# Minibinder variants against a bS18 N-acetyltransferase

The target is the [ribosomal protein bS18]-alanine N-acetyltransferase from Neisseriaceae. Its binding site spans several strands and the neighboring loops and helix, and the binder is an 85-residue miniprotein.

Target sequence: MNIRPAATADMPALAALENACNPAPWSASQLQAALNPPNQLWLRTDAQGEITAMLAWQQLIDEAEIHLLNTAPAQRRQGHAQALLNALFQAASAHGIQRILLEVRAGNTAAQALYCRSGFIECGRRKGYYGGVEDAVLMEKTC

Starting binder sequence: GVEKVFDEEEFKEESKDLSKKEVEEIVDLIFKADSMTFEEFYEKFKESLDKFNAEGVPREKLRPLYQFLFDVLGYMLFGGEPRSQ

In silico complex, binder last:
């Protein structure tokens, strides 16, 4: 199991993962933009080098925001997403990040439970954030 | 434009600890976002926050502004579509 930054060569596999996971998937150009600072796009791979999970996040000054945390459907509930979060928390500590923020669909109770177990707490809501019909739950973790 | 993701009145409510001049500086910058690159906007916003901190505004009083920064940068990258899952 390995965690590494994504590269341009990973884009086809990342687009496929995004399409399998996200009801409103990022475009190829948006995934490509996530390779460049202040954006970060990290991958978790198995022993064969196959991508099991991805984390897109952004550092602005001394705060960070999680944009995507996707696990391949066949690889879910095996700790891949948690491993990426733990790596983010280590990077946050090393780089003086004071707070990590995110928005998550109100109906995505599995992701909310993962974030709660990881020390995030609800800090707000954005009505209709997803397509005008589903709220975002805003969550934060103090570092 | 940027007004899709930026509510000036909400910003003013969240920025009570800033001077009128400081509030106007950020509002003016945000309304220029459509004429800037992502990198230009990010660096100017960061510069303003660093300046306000150096002028005596504590970091915790600047934290509410970070959400507006994330929102505007998200707009510049995603055209007003949700940037998060």
């Amino acid at each position: 199991m390995n965690i590494r930054p994504a590269a341009t060569a990973d884009m086809p596999a990342l687009a496929a993962l995004e399409n399998a996971c996200n009801p409103a998937p990022w475009s190829a150009s948006q995934l490509q933009a996530a390779l460049n600072p202040p954006n970060q796009l990290w991958l978790r791979t198995d022993a064969q080098g196959e991508i099991t999970a991805m984390l897109a996040w952004q550092q602005l000054i001394d705060e960070a925001e999680i944009h995507l945390l996707n696990t391949a459907p066949a690889q879910r509930r095996q700790g891949h997403a948690q491993a990426l979060l733990n790596a983010l928390f280590q990077a946050a500590s090393a780089h003086g990040i004071q707070r990590i923020l995110l928005e998550v669909r109100a109906g995505n109770t599995a992701a909310q439970a993962l974030y709660c177990r990881s020390g995030f707490i609800e800090c707000g809501r954005r009505k209709g954030y997803y397509g005008g019909v589903e709220d975002a739950v805003l969550m934060e973790k103090t570092c | 434009g940027v007004e899709k993701v930026f509510d000036e009145e909400e910003f003013k409510e969240e920025s009570k600890d800033l001077s009128k001049k400081e509030v106007e500086e950020i509002v003016d910058l945000i309304f220029k976002a459509d004429s800037m690159t992502f990198e230009e906007f990010y660096e100017k916003f960061k510069e303003s926050l660093d300046k306000f901190n150096a002028e005596g505004v504590p970091r915790e009083k600047l934290r509410p502004l970070y959400q507006f920064l994330f929102d505007v940068l998200g707009y510049m990258l995603f055209g007003g579509e949700p940037r998060s899952q």

At the outset, binder helices 3 and 4 cover the target's hydrophobic Leu60 and Ile61, next to its acidic Asp62, Glu63 and Glu65. The binder's tail runs past target His67, Glu103 and Tyr129.

All structures, and all verdicts on whether an edit strengthens, weakens or maintains binding, are computed rather than measured. Each candidate is made from and compared with the template, the best design so far.

## 1. Position 67

With glutamate in place of Gln67, on binder helix 4, predicted affinity falls. The glutamine only brushes a patch that includes target Glu65, Leu101 and Glu103. Glutamate gains a salt bridge to target Arg99, but binder Ser84 loses its hydrogen bond to target Glu103. Another negative charge near the target's acids may cost more than the bridge returns.

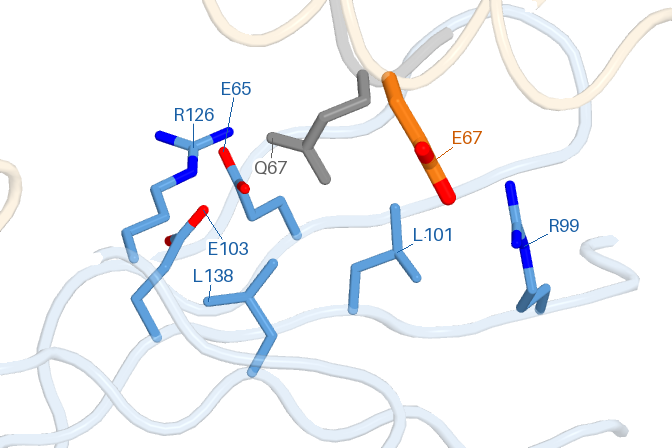
Glutamate (orange) in place of Gln67 (gray), with target residues including Glu65, Arg99 and Glu103 in blue. Only one of the repeated predictions is pictured each time, with dashes for its possible hydrogen bonds; the discussion ignores those that don't recur across predictions.

## 2. Position 67

Tyrosine in place of Gln67 is expected to hurt binding. The ring rests against target Leu101 and Leu138, which glutamine hardly reaches. That added packing does not explain the decline, and the template keeps glutamine.

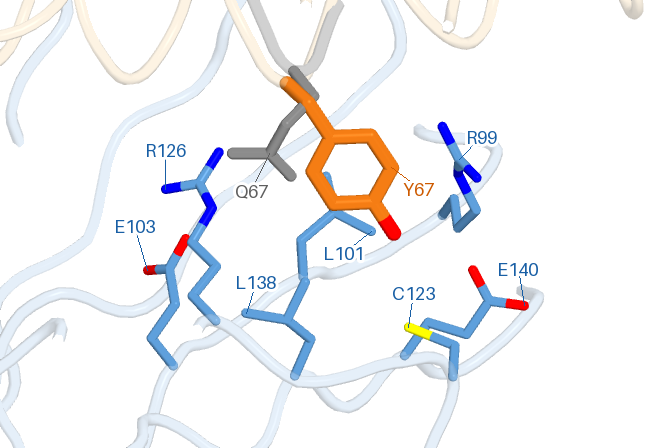
Tyrosine in place of Gln67, with target Leu101, Glu103 and Leu138.

## 3. Position 63

Lysine in place of Arg63, on helix 4, leaves predicted affinity about level. Arginine pairs with target Glu63, whereas lysine pairs with target Glu140, and both lie against target Arg99. One salt bridge seems to substitute for the other, and the template is unchanged.

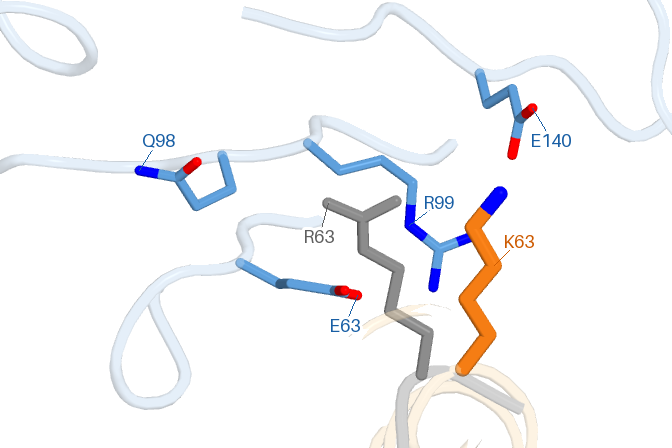
Lysine in place of Arg63, with target Glu63, Arg99 and Glu140.

## 4. Positions 53 and 70

This candidate has lysine in place of Asn53 and arginine in place of Phe70, and predicted affinity rises. On helix 3, Lys53 forms a salt bridge with target Asp62, where asparagine has no lasting contact. On helix 4, Arg70 retains phenylalanine's packing against target Leu60, Glu65 and Leu101 and adds a salt bridge to target Glu63.

Both positive charges plausibly suit this acidic stretch, though the gain cannot be assigned to either alone. The candidate becomes the template.

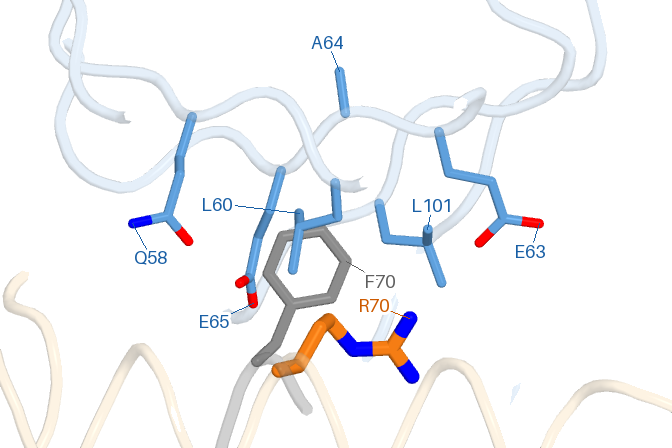
Arginine in place of Phe70, with target Leu60, Glu63, Glu65 and Leu101.

## 5. Position 46

Tyrosine in place of Lys46, on helix 3, makes predicted affinity fall sharply. Either side chain touches target Ile61, but with tyrosine here, binder Tyr42 loses both its packing against that isoleucine and its hydrogen bond to the isoleucine's backbone. The bulky ring may displace its neighbor, so Lys46 stays.

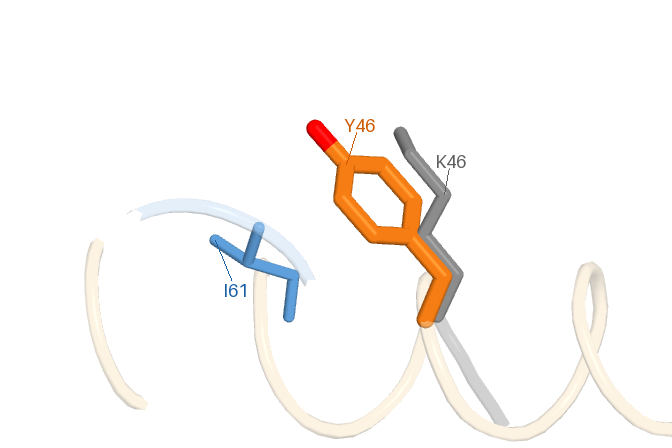
Tyrosine in place of Lys46 beside target Ile61, with the old binder overlaid on the new pose.

## 6. Positions 60 and 70

With phenylalanine in place of Glu60 and proline in place of Arg70, both on helix 4, predicted affinity decreases greatly. In the template, Glu60 pairs with target Arg99 and Arg70 with target Glu63. The candidate cannot be placed reliably on the target, so its contacts are unknown. Neither new residue can form a salt bridge, and proline tends to break helices, but the two effects cannot be separated. Neither edit is kept.

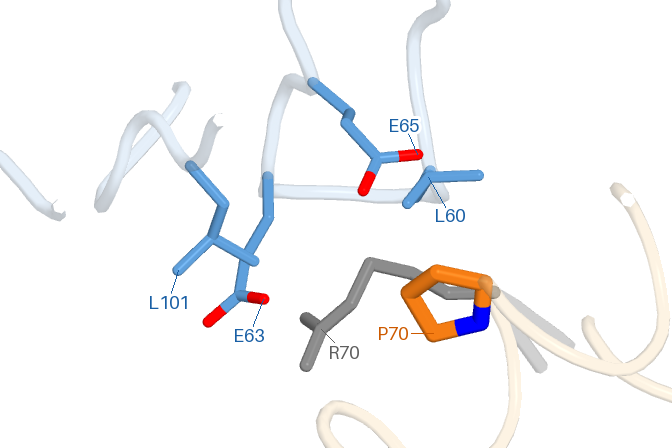
Proline in place of Arg70, with target Leu60, Glu63, Glu65 and Leu101.

## 7. Position 70

Valine in place of Arg70 is expected to hurt binding badly. No dependable model of the complex emerges, and arginine remains. Since phenylalanine and arginine both reach target Leu60, Glu65 and Leu101, valine is probably too short. Its branched shape is also less suited to a helix.

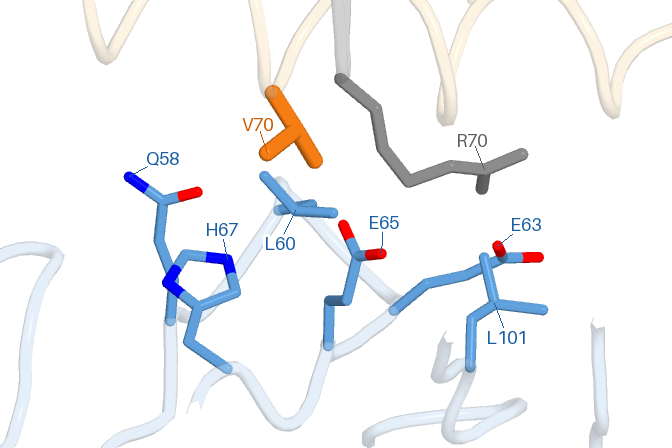
Valine in place of Arg70, with target Leu60, Glu63, Glu65 and Leu101.

## 8. Position 83

Tryptophan in place of Arg83, in the tail, brings a steep fall in predicted affinity. It preserves packing against target His67 but gives up salt bridges to target Glu65 and Glu103 and a hydrogen bond to target Tyr129. Binder Phe78 and Pro82 lose contacts too. The arginine appears to anchor the tail by its charge, and it is retained.

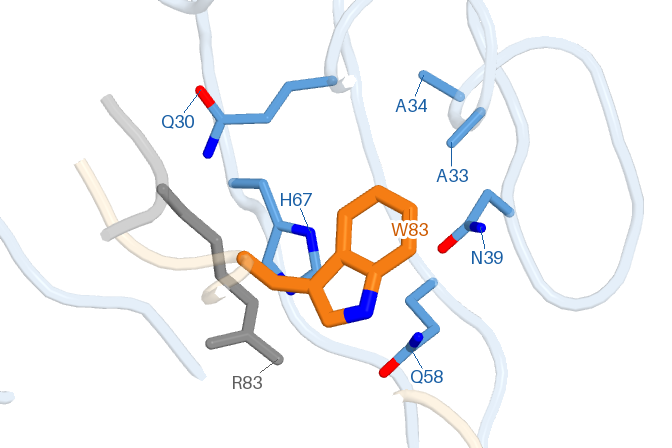
Tryptophan in place of Arg83, with target Gln30, Asn39 and His67 and the old binder overlaid on the new pose.

## 9. Position 68

Alanine in place of Phe68, on helix 4, is expected to help binding. Neither residue makes persistent contact with the target, so the effect is presumably indirect. Elsewhere, binder Phe38 meets target Pro38, binder Leu49 meets target Ile61, and binder Ser84 gains a backbone hydrogen bond to target Tyr130. Removing the ring may let the binder settle differently. This candidate is the new template.

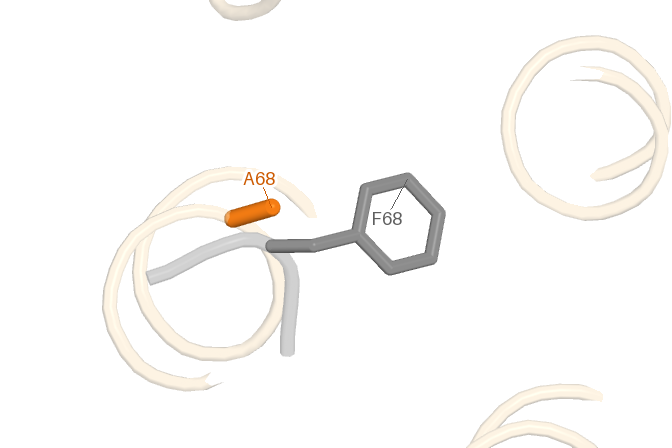
Alanine in place of Phe68, with no target residue near enough to draw.

## 10. Position 42

With methionine in place of Tyr42, on helix 3, predicted affinity holds roughly steady. Methionine still touches target Ile61 but lacks tyrosine's hydrogen bond to that backbone and its contact with target Leu60. New contacts from binder Phe78 and Gln85 may compensate. The template keeps tyrosine.

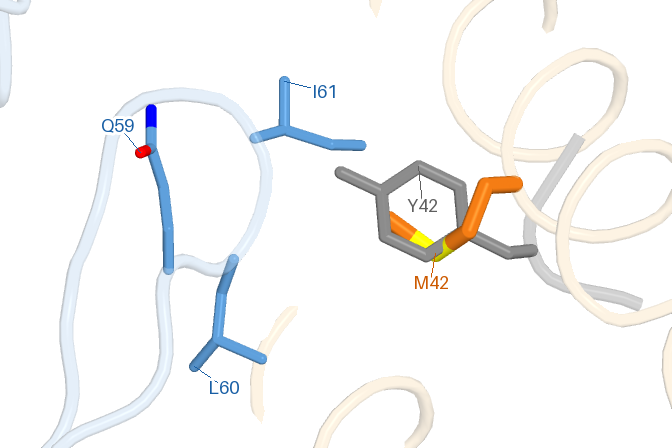
Methionine in place of Tyr42, with target Gln59, Leu60 and Ile61.

## 11. Position 85

Histidine in place of Gln85, at the tip of the tail, makes little difference to predicted affinity. It preserves hydrogen bonds to the backbone of target Ala24 and His67 while losing those to target Arg105. The Arg105 bonds therefore seem dispensable, and the edit is not adopted.

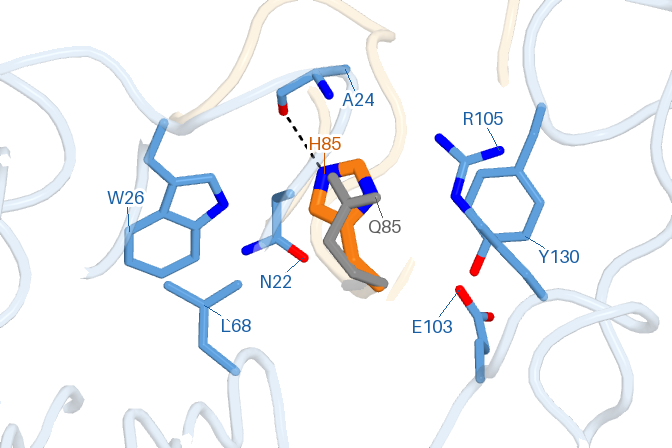
Histidine in place of Gln85, with target Asn22, Ala24 and Arg105.

## 12. Positions 42 and 78

Phenylalanine in place of Tyr42, together with tyrosine in place of Phe78, leaves predicted affinity much the same. Phe42 covers target Leu60 and Ile61 without the hydrogen bond. On helix 4, Tyr78 stays against target Gln30 but loses the backbone hydrogen bond to it and the contact with target Trp26. The edits could be individually neutral or could offset each other, and neither is carried forward.

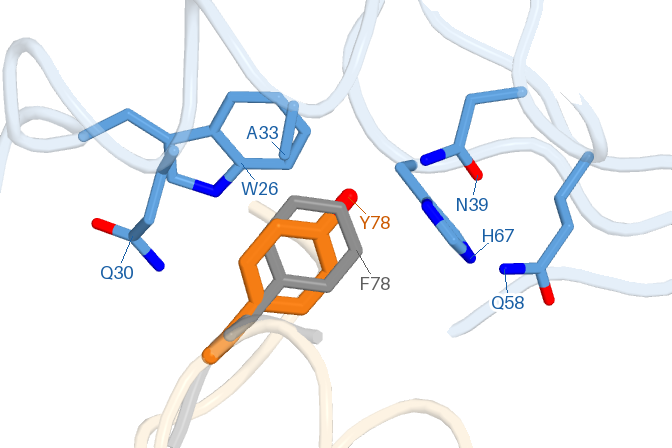
Tyrosine in place of Phe78, with target Trp26, Gln30 and Ala33.

## 13. Position 53

With leucine in place of Lys53, predicted affinity decreases. The salt bridge to target Asp62 disappears, and leucine finds no stable partner. Binder Arg59 and Arg63 also stop packing against target Arg99. This single edit suggests that the lysine contributes in its own right, and it stays.

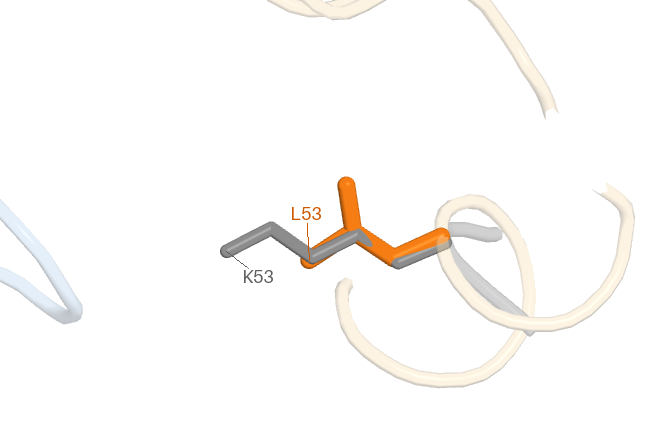
Leucine in place of Lys53, with the old binder overlaid on the new pose and no target residue near enough to draw.

## 14. Position 67

Arginine in place of Gln67 is expected neither to help nor to hurt appreciably. Where glutamine grazes the surface, arginine brings its charge near target Arg126 and gains no salt bridge. Glutamine stays, since none of the replacements tried improves on it.

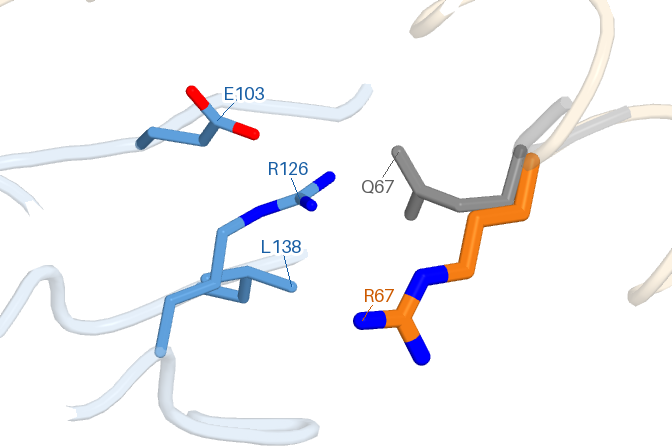
Arginine in place of Gln67, with target Glu103, Arg126 and Leu138.

## 15. Position 63

Glutamate in place of Arg63 lowers predicted affinity. It trades a salt bridge with target Glu140 for one with target Arg99, but sits near the target's own Glu63, while binder Glu60 loses its bridge to that arginine. Given that lysine is tolerated, this position seems to prefer a positive charge. Arg63 is retained.

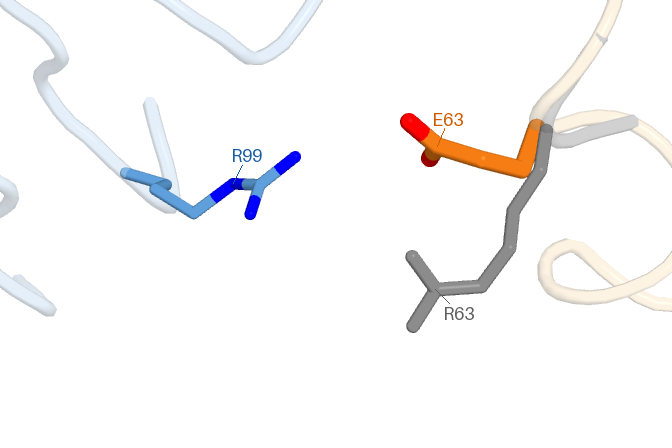
Glutamate in place of Arg63 beside target Arg99, with the old binder overlaid on the new pose.

## 16. Position 73

With alanine in place of Leu73, on helix 4, predicted affinity increases greatly. Leucine presses against target Leu60, whereas alanine only skims it and target Gln58. Binder Arg70 also leaves target Leu60, and binder Phe78 gains contact with target Ala33. A smaller side chain may let the helix seat better, though the contacts do not account for so large a gain. The edit joins the template.

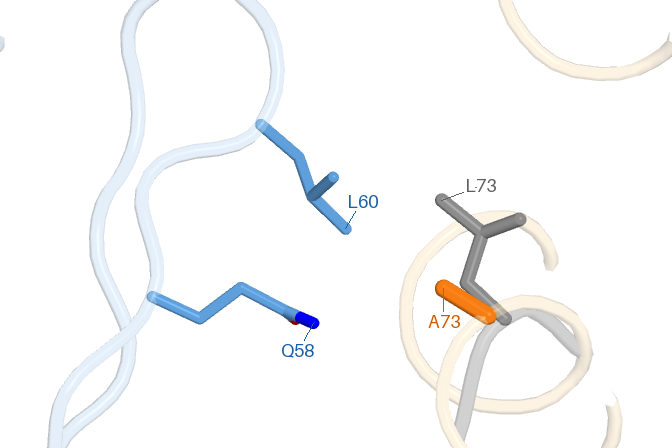
Alanine in place of Leu73, with target Gln58 and Leu60.

## The resulting design

Candidate 16 is the best overall, with a confidently modelled interface and far better predicted binding than the start. It carries lysine in place of Asn53, alanine in place of Phe68, arginine in place of Phe70 and alanine in place of Leu73.

Final binder sequence: GVEKVFDEEEFKEESKDLSKKEVEEIVDLIFKADSMTFEEFYEKFKESLDKFKAEGVPREKLRPLYQALRDVAGYMLFGGEPRSQ

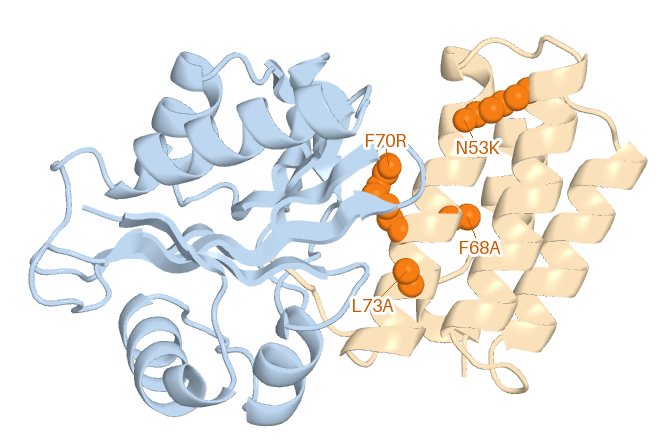
The whole final complex, with the target pale blue, the binder pale orange and side chains that differ from the start as orange spheres.

## What this target wants from a binder

The predictions favor positive side chains facing the target's acids: binder Lys53 at target Asp62, arginine or lysine at binder position 63 near target Glu140, binder Arg70 at target Glu63 and Glu65, and binder Arg83 at target Glu65 and Glu103.

They also favor nonpolar cover for target Ile61, where tyrosine or methionine at binder position 42 serves about equally. Binder Phe78 supplies broad packing around target Trp26 and Gln30. At binder positions 68 and 73, alanine is preferred to the larger starting residues.

The binder edits to avoid, on these predictions, are glutamate at 63 or 67, tyrosine at 46 or 67, leucine at 53, tryptophan at 83, and valine or probably proline at 70. An added contact or salt bridge is not enough by itself to raise predicted affinity, so each edit should be weighed along with what its neighbors lose.